User: Which surface of bacterial cytidine deaminase does this nanobody cover?

Target: MIKQEDKLKLVSKAIEAFHNAYAPYSNFKVGSALLMKNGEIILGANIENCAYGPSNCAERSALFSAYSQGYTKNDISMIAVVTDTPRASTPCGVCRQVIAELMSKDCPIILSNLDQSDIRETDIEKLLPDSFVLS

Starting nanobody: QVQLVESGGGLVQAGGSLRLSCGASGTSFKYHAMGWYRQASGKQRELVASIDIYGYAYYADSVKGRFTISRDNAKNTVYLQMNSLKPEDTAVYYCKANRWYDGEVTVYWGQGTQVTVSS

In silico complex, binder last:
């Protein structure tokens, strides 16, 4: 069982990642942090591109880094995502599809704004019901 | 009843410094993420700096390198050290405390303290 202190600590690490965002075109910065079952934390931040299409969200940055390091979905305990918004923002549709494939369906997704005045716990089944899957 | 009280505001010349304090009654700050917001006349309230329960801080780009947020949980107080003040820093500054517990966030605001920076 994941304790509330562990969730808050991961949100704090996502704030750390937020500072590494490269978002000169939208000025919309996002930080994320993955907690692995072995206790490791992998950070991600959104990285924009002037061609727009090659832009990469914070959630994908963290997940792709984890998989590139040899982790798989069964190694992930939870993800935290932090945005500089009045209320916690939810992942975009592309990031929801990536989460749906790369994380277990029951993995907690913790969403927070920067000052932690709005924190929401959810999962991918709530965010993307009946998601696209190849059999 | 939880109350947040800001102090330390006032009039200062450009280039000067002020230290804002936010004290609480009715709760302990050690479980709260704390923030300073400011609102200039006719503008929207904006986040200036925040600090979580682990001491990790965020700063708005407009104040980064000039302002420092800190907390003293033993004194139940959060501070905003404001250096190299500019006229555009003129605003009412508000303290905010947030606690996530049992699936809900409880939010408290202070009443605000005026900071005026003269050229």
């Amino acid at each position: 069982m994941i304790k509330q202190e562990d969730k808050l600590k991961l949100v704090s690490k996502a704030i750390e990642a937020f500072h590494n965002a490269y978002a000169p075109y939208s000025n919309f910065k996002v930080g994320s942090a993955l907690l692995m079952k072995n206790g490791e934390i992998i950070l991600g931040a959104n990285i924009e591109n002037c061609a727009y299409g090659p832009s990469n969200c914070a959630e994908r940055s963290a997940l792709f880094s984890a998989y590139s390091q040899g982790y798989t979905k069964n190694d992930i305990s939870m993800i935290a995502v932090v945005t500089d918004t009045p209320r916690a923002s939810t992942p975009c549709g592309v990031c929801r599809q990536v989460i749906a494939e790369l994380m277990s369906k029951d993995c907690p997704i913790i969403l927070s704004n920067l000052d932690q005045s709005d924190i929401r716990e959810t999962d991918i089944e709530k965010l993307l019901p009946d998601s696209f899957v190849l059999s | 009843q939880v109350q947040l009280v800001e102090s330390g505001g006032g009039l200062v010349q450009a280039g000067g410094s002020l230290r804002l304090s936010c004290g609480a009654s009715g709760t302990s700050f050690k479980y709260h993420a704390m923030g300073w917001y400011r609102q200039a006349s006719g503008k929207q309230r904006e986040l200036v700096a925040s600090i979580d329960i682990y001491g990790y801080a965020y700063y708005a780009d407009s104040v980064k390198g000039r302002f420092t947020i800190s907390r003293d949980n033993a004194k139940n107080t959060v501070y905003l050290q404001m250096n190299s003040l500019k006229p555009e820093d003129t605003a009412v500054y508000y303290c905010k405390a947030n606690r996530w517990y049992d699936g809900e966030v409880t939010v408290y605001w202070g009443q605000g303290t005026q900071v005026t920076v003269s050229s």

Advisor: It mainly covers the target's helix from Gln4 to His19 and its loop and strand from Leu114 to Ile119. Every structure and binding outcome here is computed rather than measured. Numbering runs sequentially along each chain, with no antibody scheme.

User: Do the nanobody edits Asp52Glu, Ile53Leu and Asn98Asp together strengthen or weaken the complex?

Advisor: They are predicted to weaken it greatly, so they are dropped. Binder Asp52 hydrogen-bonds to target Ser12, and binder Asn98 to the backbone of target Asp115. The variant has no reliable pose, though a new negative charge beside Asp115 is one plausible problem.

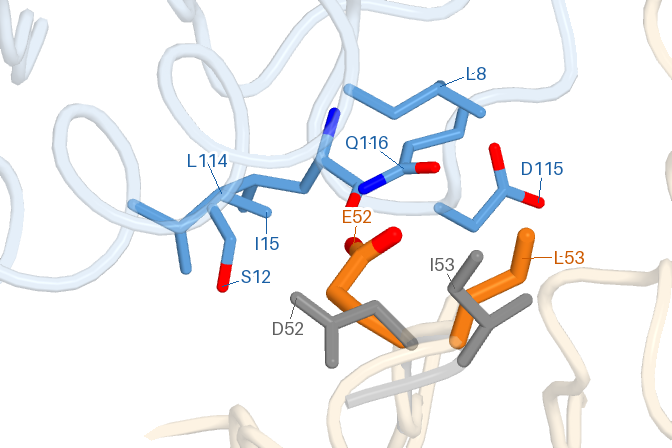
Asp52Glu and Ile53Leu are overlaid on the earlier pose, old side chains gray and new ones orange, with target residues including Leu8 and Ser12 in blue. In every panel, a dashed line is a polar contact in that particular model; the text follows the consensus of the predictions, so the two can differ.

User: Before I order Val105His, does it hurt binding?

Advisor: Yes, predicted binding suffers badly, so valine stays. It rests against target Ser117, Asp118 and Ile119, where a larger, more polar histidine probably fits poorly. The variant cannot be placed confidently.

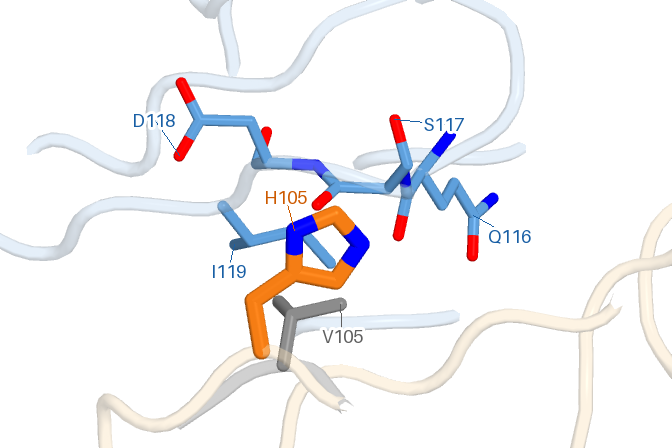
Val105His is overlaid on the earlier pose beside target Ser117, Asp118 and Ile119.

User: True or false: His32Asn with Val107Gln binds about as well as the starting design.

Advisor: False; it is predicted to bind better and becomes the best design so far. In CDR1, His32 has no stable contact, whereas asparagine lies against target Leu8 and hydrogen-bonds to target Gln116, including its backbone. Binder position 107 meets target Ser117 either way. The new bonds may outweigh those lost by binder Lys96 and Asp102, but this step isolates neither edit.

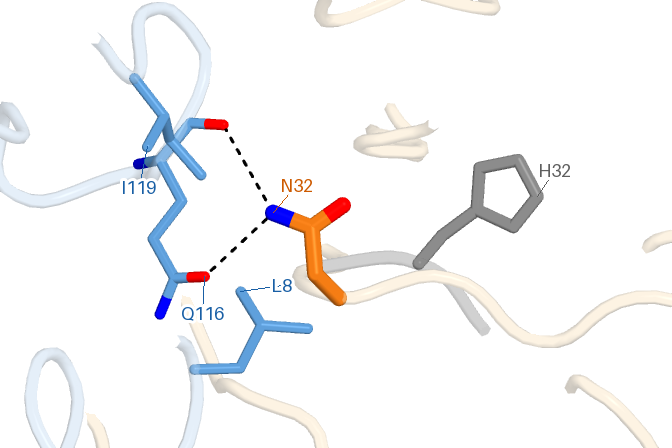
His32Asn is shown with target Leu8, Gln116 and Ile119.

User: Would adding Tyr56Gly and Trp100Thr make it bind any differently?

Advisor: Yes, far more weakly in the prediction, so neither is kept. Binder Tyr56 hydrogen-bonds to target Glu16, while Trp100 in CDR3 spreads across target Gln4, Lys7, Leu8 and Ile119. Removing both rings presumably sacrifices much packing, and no dependable pose remains.

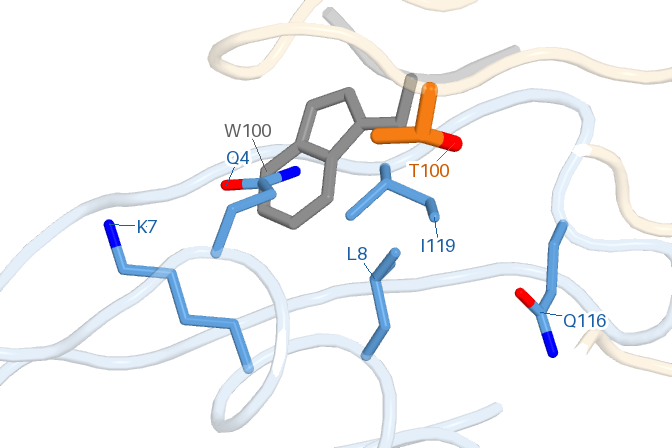
Trp100Thr is shown with target Gln4, Lys7, Leu8 and Ile119.

User: Does Tyr56Asn alone strengthen or weaken the complex?

Advisor: It strengthens the modelled complex and is carried forward. This CDR2 position trades its contact with target Glu16 for hydrogen bonds to the side chain and backbone of target Ser12. A short amide seems well suited to that polar part of the helix.

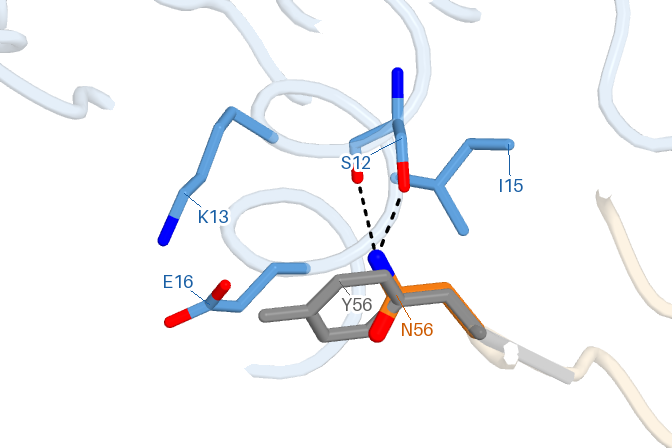
Tyr56Asn appears beside target Ser12, Ile15 and Glu16.

User: Before Ser50Thr, Tyr54Met and Asn98Ser go on the order sheet, do they hurt binding?

Advisor: Yes, predicted binding suffers, and they are discarded. Threonine preserves the contact with target Asp115, but methionine loses tyrosine's packing against target Leu8 and its bond to the backbone of target Glu5. Serine, perhaps too short, only grazes the target loop that binder Asn98 holds. Binder Asn32 also loses its contacts, and new packing elsewhere apparently fails to compensate.

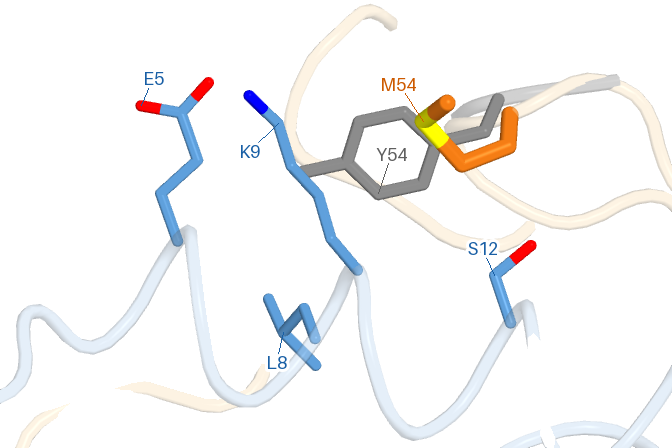
Tyr54Met is shown with target Glu5, Leu8, Lys9 and Ser12.

User: Claim: a variant with Tyr54Asn, Tyr101Ser and Gly103Arg roughly matches the best design so far. True or false?

Advisor: False; its computed binding is far worse, so it is set aside. Binder position 54 retains only target Ser12, and binder Ala57 and Tyr58 let go of target His19 and Phe18, respectively. The two CDR3 positions hardly reach the target before or after. That makes the missing ring at 54 a suspect, without proving it.

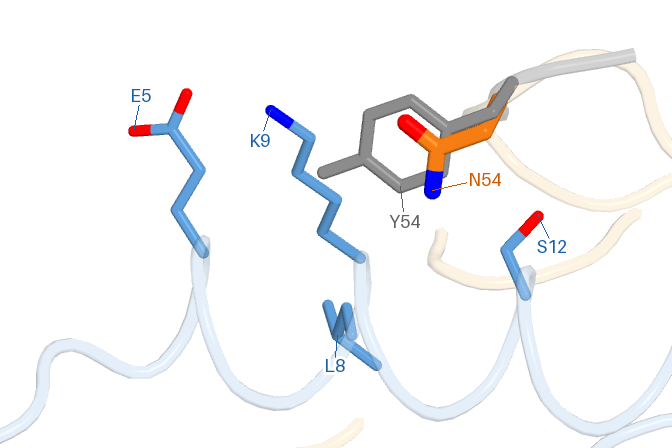
Tyr54Asn is shown with target Glu5, Leu8, Lys9 and Ser12.

User: Would Tyr58Arg, Asn98His and Trp100Met change binding?

Advisor: Yes, it is expected to be much weaker, and they are dropped. Binder Tyr58 lies against target Phe18 and Leu114, a hydrophobic patch unlikely to welcome arginine. The binder's loop-binding Asn98 and broad Trp100 ring go too, and without a trustworthy pose the blame cannot be divided.

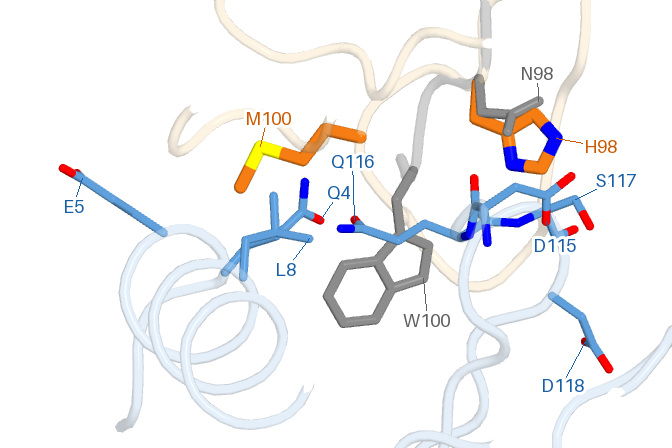
Trp100Met and Asn98His are overlaid on the earlier pose near target Gln4, Leu8 and Asp115.

User: Do Asn32Ala, Asp52Ser and Val105Ser strengthen or weaken the complex?

Advisor: They sharply weaken the predicted complex and are not kept. Alanine cannot make asparagine's bonds to target Gln116, and serine at 105 gives up valine's packing against target Ser117 and Ile119. Serine at 52 still bonds to target Ser12. Elsewhere, the salt bridge from binder Lys96 to target Asp115 disappears, suggesting a looser hold on the whole loop.

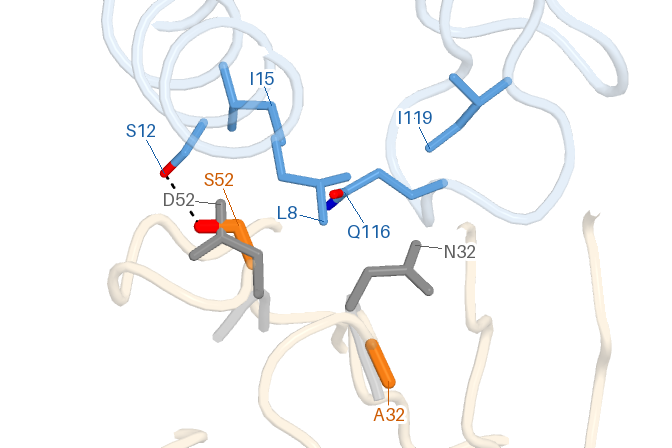
Asp52Ser and Asn32Ala appear with target Leu8, Ser12 and Gln116.

User: Before I order Tyr54Phe, Asn56Glu and Tyr101Glu, do they hurt binding?

Advisor: No, they are predicted to help, and all are carried forward. Phenylalanine loses the hydrogen bond to target Glu5 but keeps a ring against target Leu8, Lys9 and Ser12. Glutamate at 56 leaves Ser12 to lie along target Ile15 and Glu16 and hydrogen-bond to target His19, despite the like charge on Glu16. Binder Asp52 gains a bond to target Gln116, while binder position 101 stays peripheral. No single edit can take the credit.

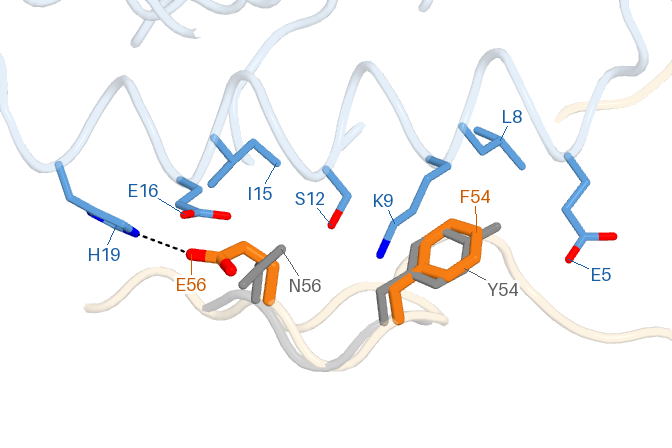
Tyr54Phe and Asn56Glu are shown with target Leu8, Lys9, Ser12, Glu16 and His19.

User: True or false: adding Lys30Ser, Tyr31Phe and Glu104Arg leaves binding about equal.

Advisor: False; predicted binding improves, making this the best design so far. None of these positions touches the target consistently before or after, so the contacts do not explain the gain.

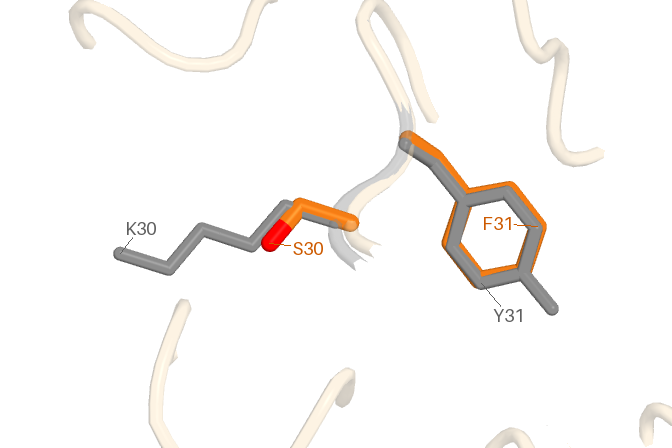
Lys30Ser and Tyr31Phe are shown, with no target residue near enough to draw.

User: Would Asn32Ser, Tyr58Lys and Asn98Tyr leave it binding any differently?

Advisor: Yes, it is predicted to bind far more weakly, so they are discarded. They replace both binder asparagines that bond to the target loop and put a charge where tyrosine meets target Phe18 and Leu114. Any of these could matter, since the variant finds no convincing pose.

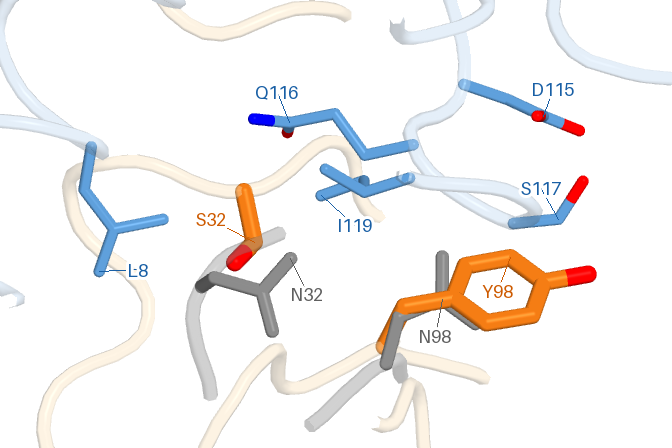
Asn98Tyr and Asn32Ser are overlaid on the earlier pose near target Asp115, Gln116 and Ser117.

User: Does Ala57Asn strengthen or weaken the complex?

Advisor: Neither; predicted binding is about the same, and alanine stays. Both residues hydrogen-bond to target His19 through their own backbone, which probably explains why the swap matters little.

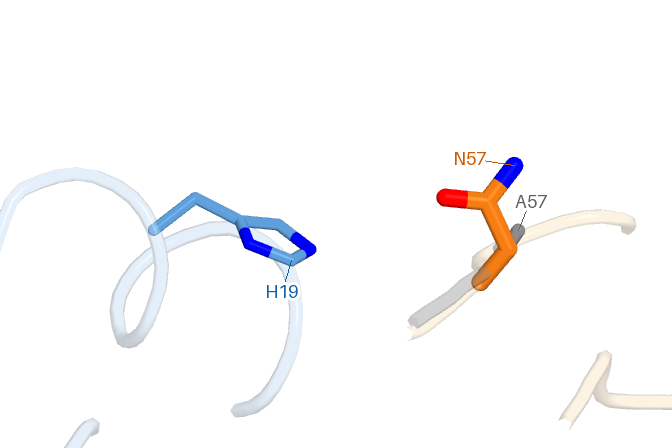
Ala57Asn appears beside target His19.

User: Before I list Asp52Tyr, Glu56Arg and Lys96Leu for ordering, do they hurt binding?

Advisor: Yes, computed binding falls steeply, and they are dropped. Binder Asp52 bonds to target Ser12 and Gln116, binder Glu56 to target His19, and binder Lys96 pairs with target Asp115. Leucine cannot form that salt bridge, and the bulkier CDR2 residues may disrupt the other bonds, although the variant's placement is uncertain.

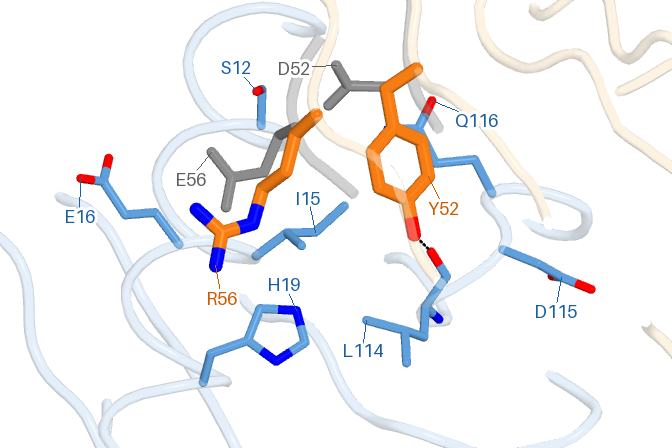
Asp52Tyr and Glu56Arg are overlaid on the earlier pose near target Ser12, His19 and Gln116.

User: Claim: the variant with Glu56Tyr and Gln107Val binds about as well as the best design so far. True or false?

Advisor: False; it is modelled as binding far worse, so neither reversion is kept. Tyrosine still covers target Ile15, Glu16 and His19 but lacks glutamate's hydrogen bond, and valine only brushes target Ser117. Binder Asp52, Ala57 and Tyr58 also lose contacts, suggesting that CDR2 sits less snugly.

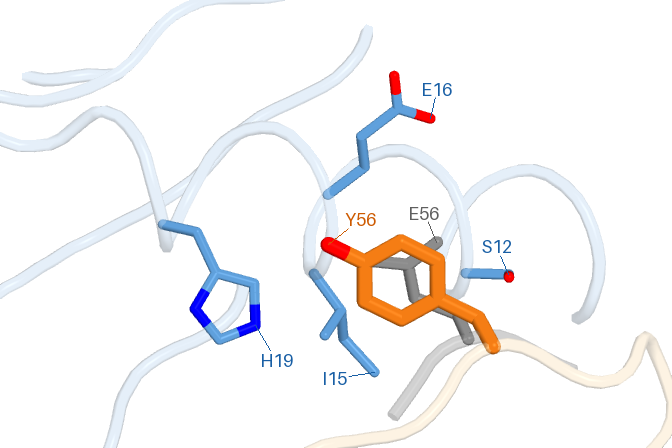
Glu56Tyr is shown with target Ile15, Glu16 and His19.

User: Would Asn32His, Glu101Tyr and Asp102Tyr alter binding?

Advisor: Yes, predicted binding is much weaker, and they are set aside. Histidine loses asparagine's hold on target Leu8 and Gln116, while binder Asp52 releases Gln116 and binder Gln107 leaves target Ser117. Binder position 101 remains marginal, and a new backbone bond from binder Tyr102 to target Gln4 seems insufficient. The step fits a preference for asparagine at 32 without isolating it.

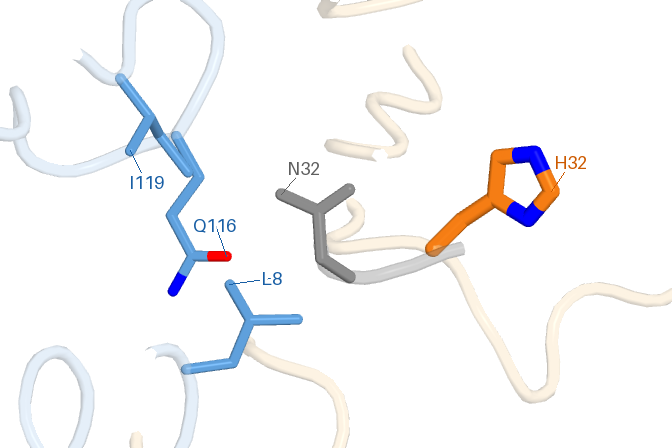
Asn32His is shown with target Leu8, Gln116 and Ile119.

User: Do Glu56Asp, Tyr58Leu and Val105Phe strengthen or weaken the complex?

Advisor: They greatly weaken it in the prediction and are not kept. Aspartate may fall short of target His19, leucine may cover target Phe18 and Leu114 less well, and phenylalanine may crowd the target strand where valine fits. With no reliable pose, these remain guesses.

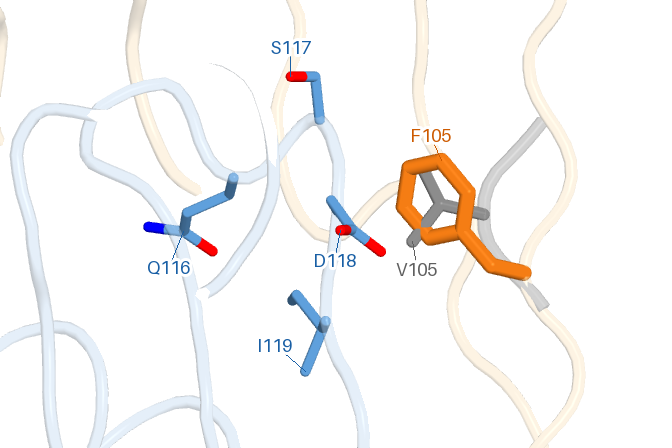
Val105Phe appears with target Ser117, Asp118 and Ile119.

User: Which design is best overall?

Advisor: It carries Lys30Ser, Tyr31Phe, His32Asn, Tyr54Phe, Tyr56Glu, Tyr101Glu, Glu104Arg and Val107Gln. Its interface is confidently modelled, and its predicted binding is far better than the starting design's.

Final nanobody: QVQLVESGGGLVQAGGSLRLSCGASGTSFSFNAMGWYRQASGKQRELVASIDIFGEAYYADSVKGRFTISRDNAKNTVYLQMNSLKPEDTAVYYCKANRWEDGRVTQYWGQGTQVTVSS

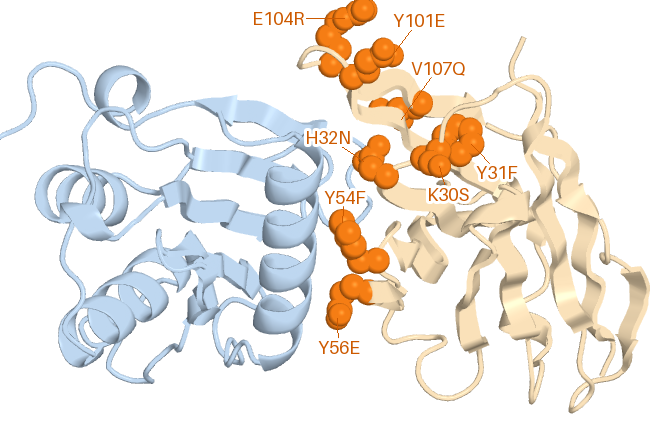
The whole final complex shows the target in pale blue and the binder in pale orange, with side chains that differ from the start as orange spheres.

User: What does this target want from a binder?

Advisor: The predictions favor aromatic rings along the target helix: binder Trp100 against Gln4, Lys7 and Leu8, phenylalanine or tyrosine at binder position 54 against Leu8 and Lys9, and binder Tyr58 against Phe18 and nearby Leu114. At binder position 56, they favor asparagine bonding to target Ser12 or glutamate reaching target His19 over tyrosine.

On the target loop, they favor polar partners: binder Asn32 and Asp52 for Gln116, binder Asn98 for the backbone of Asp115, and binder Lys96 for its charge. Compact Val105 in the binder suits the adjoining target strand, with binder Gln107 beside target Ser117.

They argue against stripping those rings, replacing the loop-binding asparagines, breaking the salt bridge or enlarging Val105. Only binder positions 56, 57 and 105 are edited alone, so the other preferences are inferred from combined edits.